The target was a DUF5131 family protein from the cyanobacterial family Nostocaceae, or possibly a single domain of it. Its site consisted of largely hydrophobic strands, bordered by a helix and by loops carrying both nonpolar and charged residues.

Target sequence: MADKRIPILLQIPASLRFLSCEPLLEEITLSRYHSNGIGYLAHKIKCSNCGITGINPPDKYYQYCWQCYAKMSWLEPTISWVICGGESGPQSRPCHIEWIESIVRQCQADNTPVFVKQLGANTHHQGQRFKIRDKKGGEIEEFPEHLRIREFPLLVGD

Starting minibinder, 66 residues: MKVIVLYFMSGDDDDLSLDDLKEYLSILKKHFKLSSEAIVKFLDRFEEETRRTGRAPRIALAEVHN

Predicted starting complex, target first:
């Protein structure tokens, strides 16, 4: 589904594009290329000296221009913000903390802000039920420390 | 400013519930200082698109005006 929906999102004219990965029902890969060869979380990059442009794929970063060796600058992200969380409510399906960890790692690798909203009502870690007090698993103090991440994107017009 | 949300679910065709949408909009309103008018306009568009297509939209547009 991501392979069909994200390319459509990228074609719609907008100042900012947010990705809401909720409810999480399986591990999701955001570092794959979409049909035009650009990764979902990639950034456009541009050399400030010679103007050559490129795309920074999720697994690789070009720090220096291959033409003139000046430092590349990041021009704009393709996705500005990712929100993720597990399912809440009656009969919530399992959400594994490892799925949330995967999204966080992918976003951090591409310097994409990520907001961990909730673990869900049926949270699992390492194959076992993860005990939470909050009904939605949304109390940040109950998250594993490395998942206490609630970043926001910068908005144009501040 | 136009903000687009792709509501991404990895399972079968589950629709975005109104309760989930309201919680998401509450986060946006608080952080981005959106007016109540902007929230109402978003919800009106969401409901209209749902009625027109019979399904909750998977891509939703919010306009933020400074």
């Amino acid at each position: 589904m991501a392979d069909k929906r994200i390319p459509i999102l990228l074609q719609i004219p907008a100042s900012l594009r947010f990705l809401s990965c909720e409810p999480l029902l399986e591990e999701i890969t955001l570092s794959r290329y979409h049909s035009n060869g650009i990764g979902y979380l990639a950034h456009k990059i541009k050399c400030s000296n010679c103007g050559i442009t490129g795309i920074n794929p999720p697994d690789k970063y070009y720090q220096y221009c291959w033409q003139c060796y000046a430092k590349m600058s990041w021009l704009e992200p393709t996705i500005s913000w990712v929100i993720c969380g597990g399912e809440s409510g009656p009969q919530s399906r399992p959400c594994h903390i490892e799925w949330i960890e995967s999204i966080v790692r992918q976003c951090q690798a591409d310097n994409t802000p990520v907001f961990v909203k909730q673990l869900g009502a049926n949270t699992h870690h390492q194959g076992q039920r993860f005990k939470i007090r909050d009904k939605k698993g949304g109390e940040i103090e109950e998250f594993p420390e490395h998942l206490r991440i609630r970043e926001f994107p910068l908005l144009v017009g501040d | 400013m136009k903000v687009i949300v792709l509501y991404f679910m990895s399972g079968d065709d589950d629709d975005l519930s109104l309760d989930d949408l309201k919680e998401y909009l509450s986060i946006l309103k608080k952080h981005f200082k959106l007016s109540s008018e902007a929230i109402v306009k978003f919800l009106d568009r969401f409901e209209e698109e749902t009625r027109r297509t019979g399904r909750a939209p998977r891509i939703a547009l919010a306009e933020v005006h400074n």

At the outset, binder helix 1 laid Y24, I27, L28, H31 and F32 across a patch that included target F18, W81, I83, F115 and F152. Binder D14 and E23 formed salt bridges with target R93 and K136, respectively. None of these binders was made or assayed, so all structures and outcomes are predictions. Each trial mutated the best design so far, called the template, and was compared with it.

Under L6F and L28F, in trial 1, the predicted interface became neither stronger nor weaker. Binder position 6, on strand 1, still only grazed target F18, while F28 in helix 1 kept target F18 and W81 and added I83. Binder Y24 gained target F18 as binder F32 lost it, suggesting that packing was mainly redistributed. The template was unchanged.

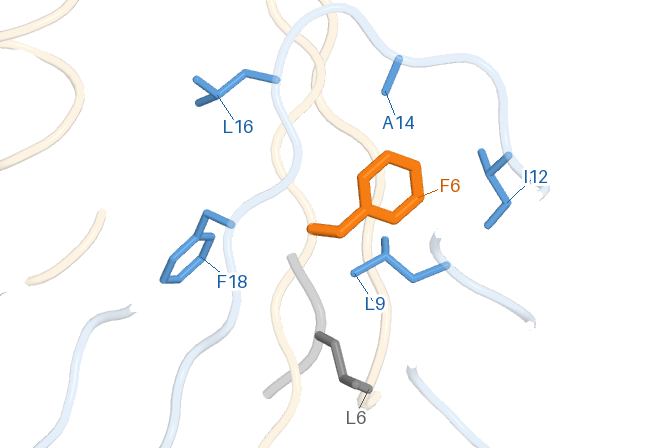
L6F near target L16 and F18, with the old binder overlaid on the new pose (old side chain gray, new one orange, target residues blue). The close-ups each come from a single predicted structure, whose polar contacts are dashed; some don't hold up in repeat predictions, and the text doesn't count them.

When D13I and F32M were applied in trial 2, predicted binding went down. Binder D13, in a loop, had lacked a steady partner, whereas F32 in helix 1 had rested on target F18, P153 and L155. The variant could not be placed reliably, so neither the lost ring nor the lost charge could be singled out.

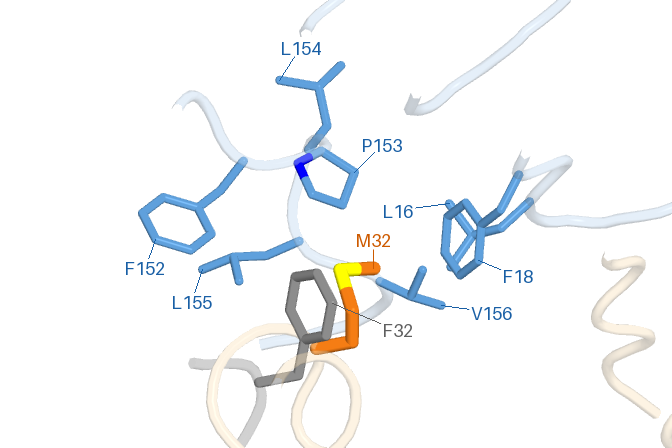
F32M among target F18, P153 and L155.

With L28A and I59K, in trial 3, the target was expected to be held more weakly. Binder L28 had packed against target F18 and W81, and I59, on binder strand 2, against target I12. No dependable pose emerged, but shrinking one hydrophobic side chain and charging another plausibly suited these nonpolar surfaces poorly.

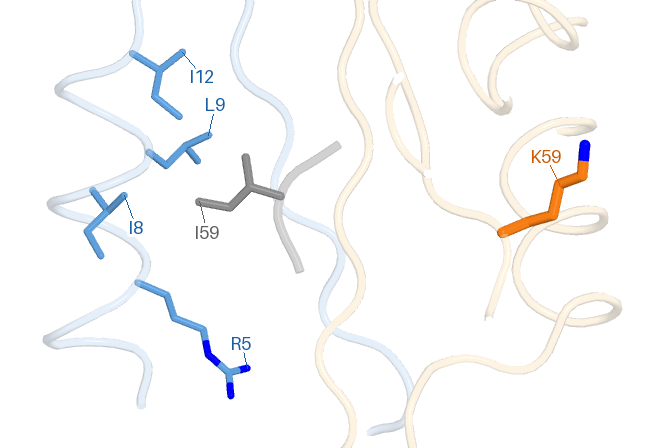
I59K near target I8, L9 and I12, with the variant overlaid on the earlier pose.

In trial 4, the K2R and F32M variant's modelled engagement with the target faded. Binder K2, on strand 1, had only brushed target S15, and the new binding arrangement was uncertain. Both variants carrying F32M had lost ground, which suggested a preference for the aromatic ring, although that mutation was not tried alone.

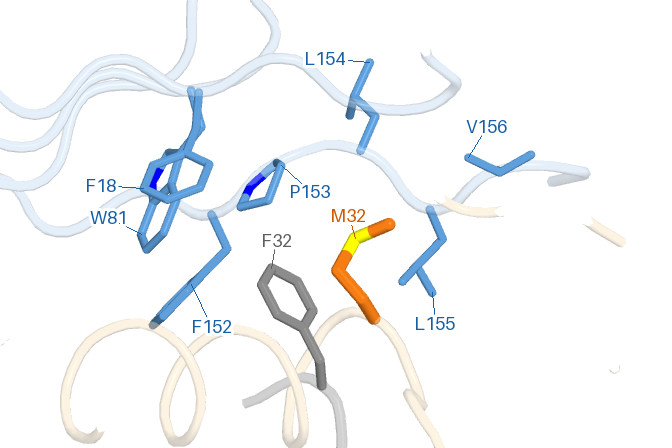
F32M beside target F18, W81, P153 and L155.

What happened to predicted binding with V3Y, in trial 5, was that it fell. Binder V3, on strand 1, had made only glancing contact with target L16. Tyrosine may have been too bulky there, but no trustworthy pose was available to show this. The starting design remained the template.

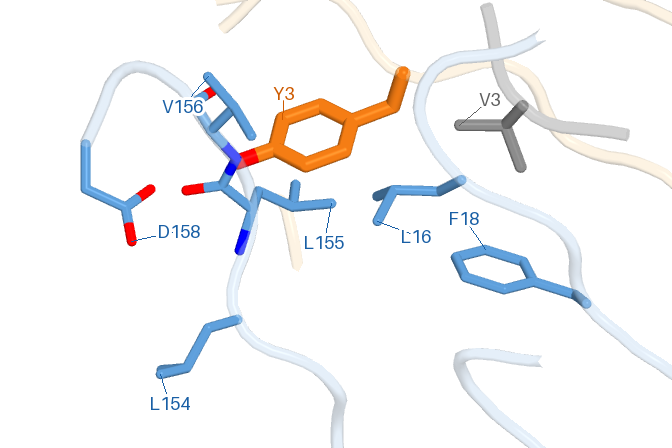
V3Y near target L16, F18 and L155, with the variant overlaid on the earlier pose.

On the prediction for trial 6, Y7M and F8K made binding stronger. On binder strand 1, Y7 had scarcely reached target R5 and S20, whereas M7 packed against R5 and L9 and formed backbone hydrogen bonds with F18 and S20. Binder position 8 exchanged packing on target S20 for a backbone hydrogen bond to R5. Flexible methionine may have fitted beside the target helix and let the strands pair, outweighing the lost salt bridges to target R93 and K136. The two mutations were not separated, and both were carried forward.

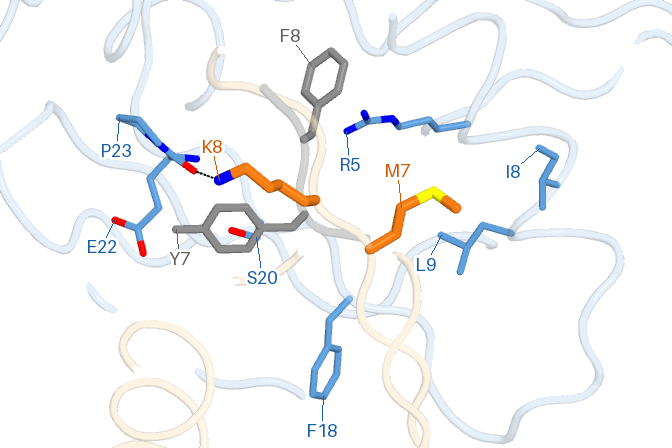
Y7M and F8K with target R5, L9, F18 and S20.

Under V5A and S26K, in trial 7, the computed interface became stronger. Binder A5, on strand 1, gave up valine's packing on target L9, I12 and A14 but kept the backbone hydrogen bonds with L16 and F18. Position 26 in binder helix 1 had no steady partner before or after, while binder F32 gained target L16. A smaller side chain may have let the strand settle, although an indirect effect of K26 was also possible. Both mutations entered the template.

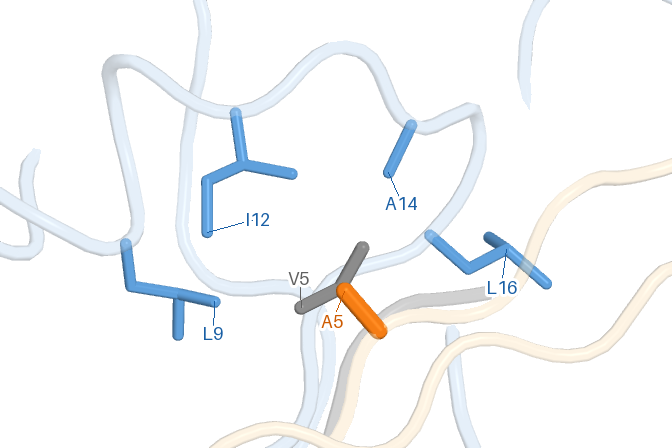
V5A facing target L9, I12, A14 and L16.

When G11A and I59G were applied in trial 8, predicted binding dropped. Binder loop residue 11 traded a backbone hydrogen bond with target P23 for packing on E26, and neighbouring binder S10 lost its hold on target C21 and E22. Binder G59 retained none of isoleucine's packing on target L9 and I12. Either the shifted loop or the missing hydrophobic side chain could have been responsible.

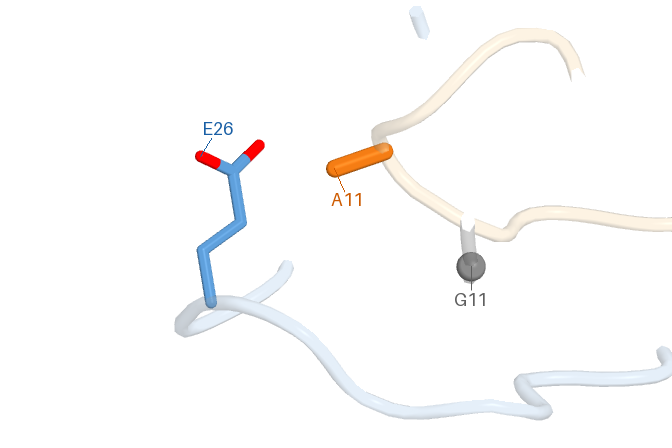
G11A near target E26, with the old binder overlaid on the new pose.

With E23W and Y24M, in trial 9, the target was expected to be held less tightly. In binder helix 1, E23 had formed salt bridges with target K117 and K136, and Y24 had hydrogen-bonded to target S20 and E22. Their replacements offered only packing, W23 on target I83, F115 and K117, and M24 on target F18. This edge of the hydrophobic patch appeared to need polar partners.

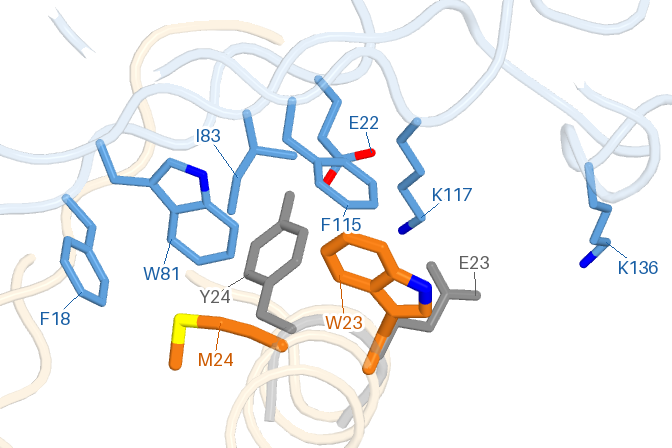
E23W and Y24M among target F18, E22, I83, K117 and K136.

In trial 10, the K2S variant's predicted engagement with the target weakened. Binder K2 had by then packed on target S15 and formed a salt bridge with D158, whereas serine merely skimmed S15 and V156. The loss of lysine's reach and positive charge was the likely cause.

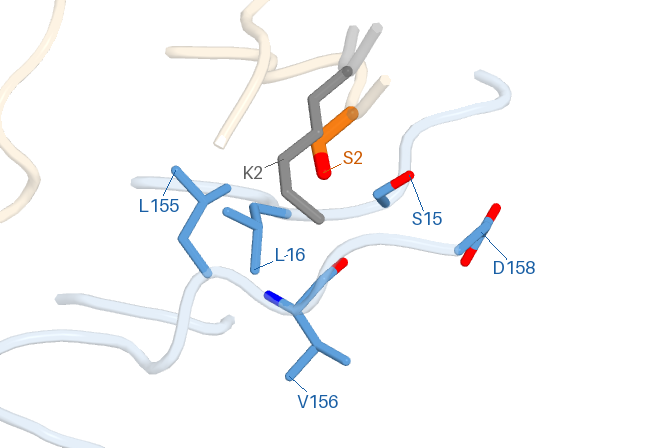
K2S near target S15, V156 and D158.

With L6F alone, in trial 11, computed binding stayed put. Leucine and phenylalanine both lay against target F18, which gained binder Y24 as a partner and lost binder L28. The larger ring seemed to offer no net benefit and was not kept.

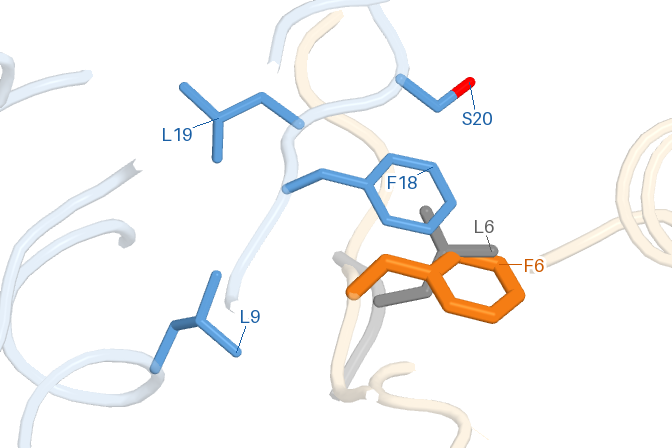
L6F beside target L9, F18, L19 and S20.

On the prediction for trial 12, I4V and K8P made binding weaker. Both strand 1 positions kept their partners, target L16 and F18 for V4 and target R5 for P8. Elsewhere, however, binder K2 lost its salt bridge to target D158, and binder S10 and L28 lost packing on target L24 and F18, respectively. Proline may have distorted the strand, or the shorter valine may have filled its space less well.

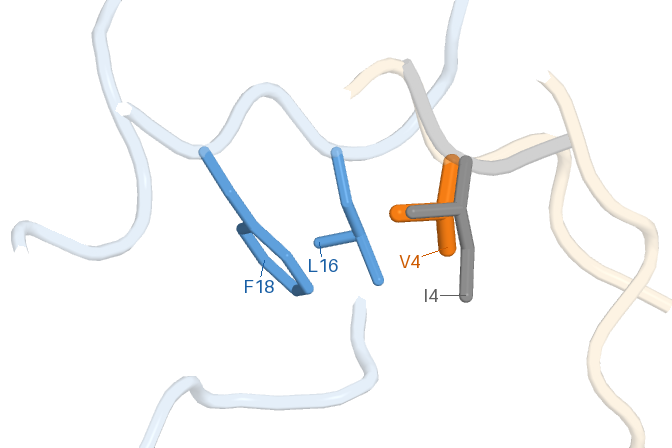
I4V against target L16 and F18.

Under M1Q, in trial 13, the modelled interface was about as strong as before. Neither side chain at the binder's amino terminus made lasting contact with the target, and the template kept methionine.

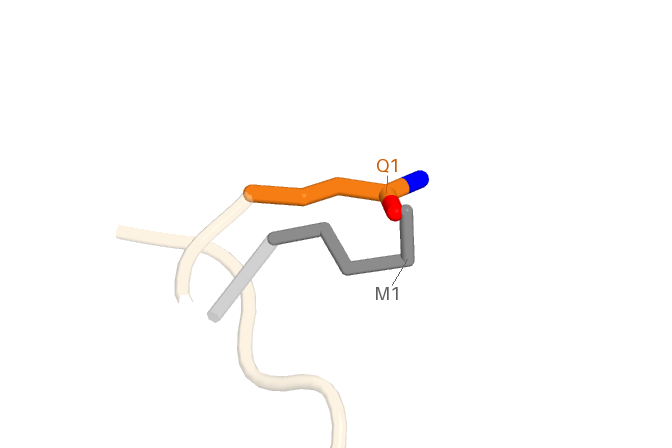
M1Q, with no target residue near enough to be drawn.

When M9L was applied in trial 14, predicted binding stayed flat. At this binder loop position, leucine preserved the packing on target A2, I6, L19 and C21 and the backbone hydrogen bond with S20. It also reached target R5, while binder S10 lost target L24. Either hydrophobic side chain apparently served, and M9 was retained.

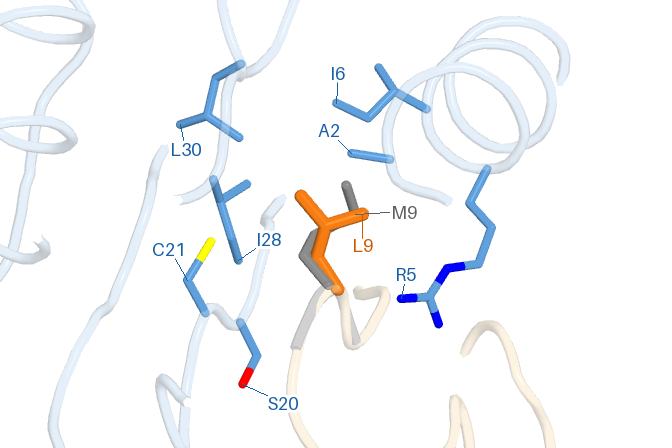
M9L among target A2, R5, I6, S20 and C21.

With D20F and R58E, in trial 15, the target was expected to be held far more weakly. In binder helix 1, F20 replaced an aspartate close to the like-charged target E22 and packed on S20 and E22. Binder loop residue 58 went from no steady contact to grazing target R5. These changes looked harmless locally, but binder K2 lost its salt bridge to target D158, and binder Y24 its packing on target E22. The contacts did not fully explain so large a decline.

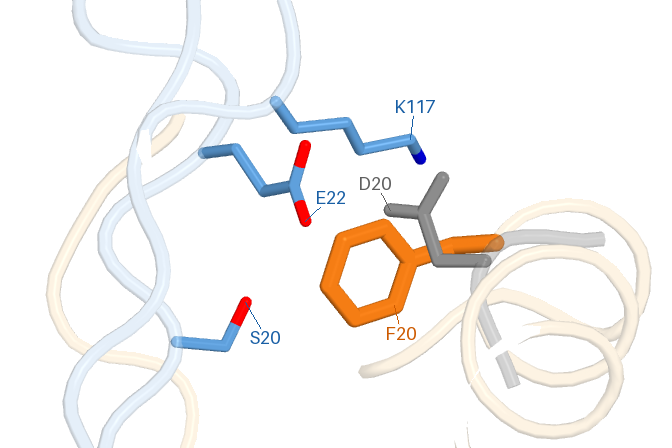
D20F near target S20, E22 and K117.

What happened to predicted binding with L61A, in trial 16, was that it rose sharply. Position 61, on binder strand 2, only brushed target I12 with either side chain. The differences lay in binder helix 1, where Y24 gained target F18, L28 gained target L16, and F32 moved from target L16 to L154. Removing bulk may have let the helix seat better, since the mutated residue's own contact did not account for the gain. L61A was adopted.

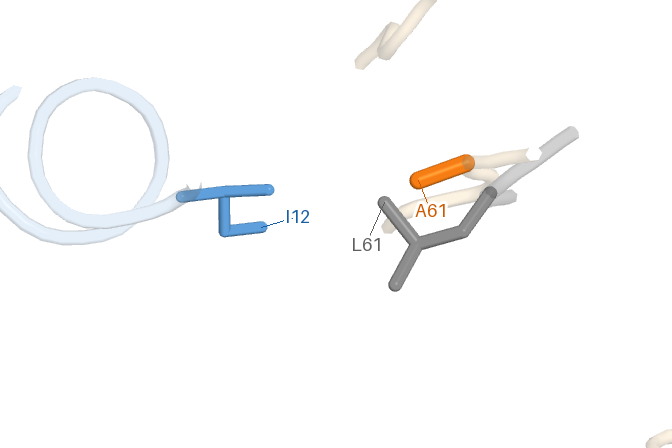
L61A near target I12.

The best design overall carried V5A, Y7M, F8K, S26K and L61A. It was predicted to bind far better than the starting design, with a confidently modelled interface.

Final sequence: MKVIALMKMSGDDDDLSLDDLKEYLKILKKHFKLSSEAIVKFLDRFEEETRRTGRAPRIAAAEVHN

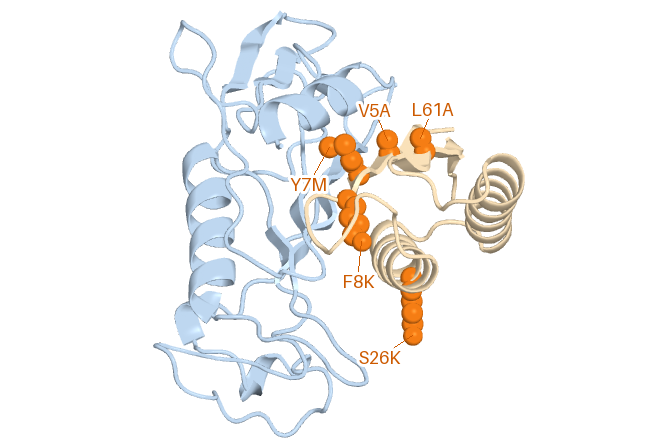
The final complex, with the target pale blue, the binder pale orange and side chains that differ from the start as orange spheres.

The predictions favored a binder whose backbone, at positions 3, 5, 7 and 9, paired with the target from S15 to S20. Hydrophobic binder I4 and L6 covered target F18, and binder M7, M9 and I59 met the target helix, with phenylalanine tolerated at 6 and leucine at 9. Binder I27, L28 and aromatic F32 covered the nonpolar surface around target W81, F115 and L155. At the margins, the preferred side chains were polar: a positive binder K2 for target D158, an acidic E23 for target K117 and K136, and a hydrogen-bonding Y24 for target S20 and E22. Alanine was favored at binder position 61, and at 5 when accompanied by S26K.

The predictions disfavored serine at binder position 2 and tyrosine at 3. On the less direct evidence of paired mutations, they also argued against stripping hydrophobic bulk from 28 or 59, replacing F32 or G11, putting proline in strand 1, making 23 and 24 nonpolar, and especially combining D20F with R58E.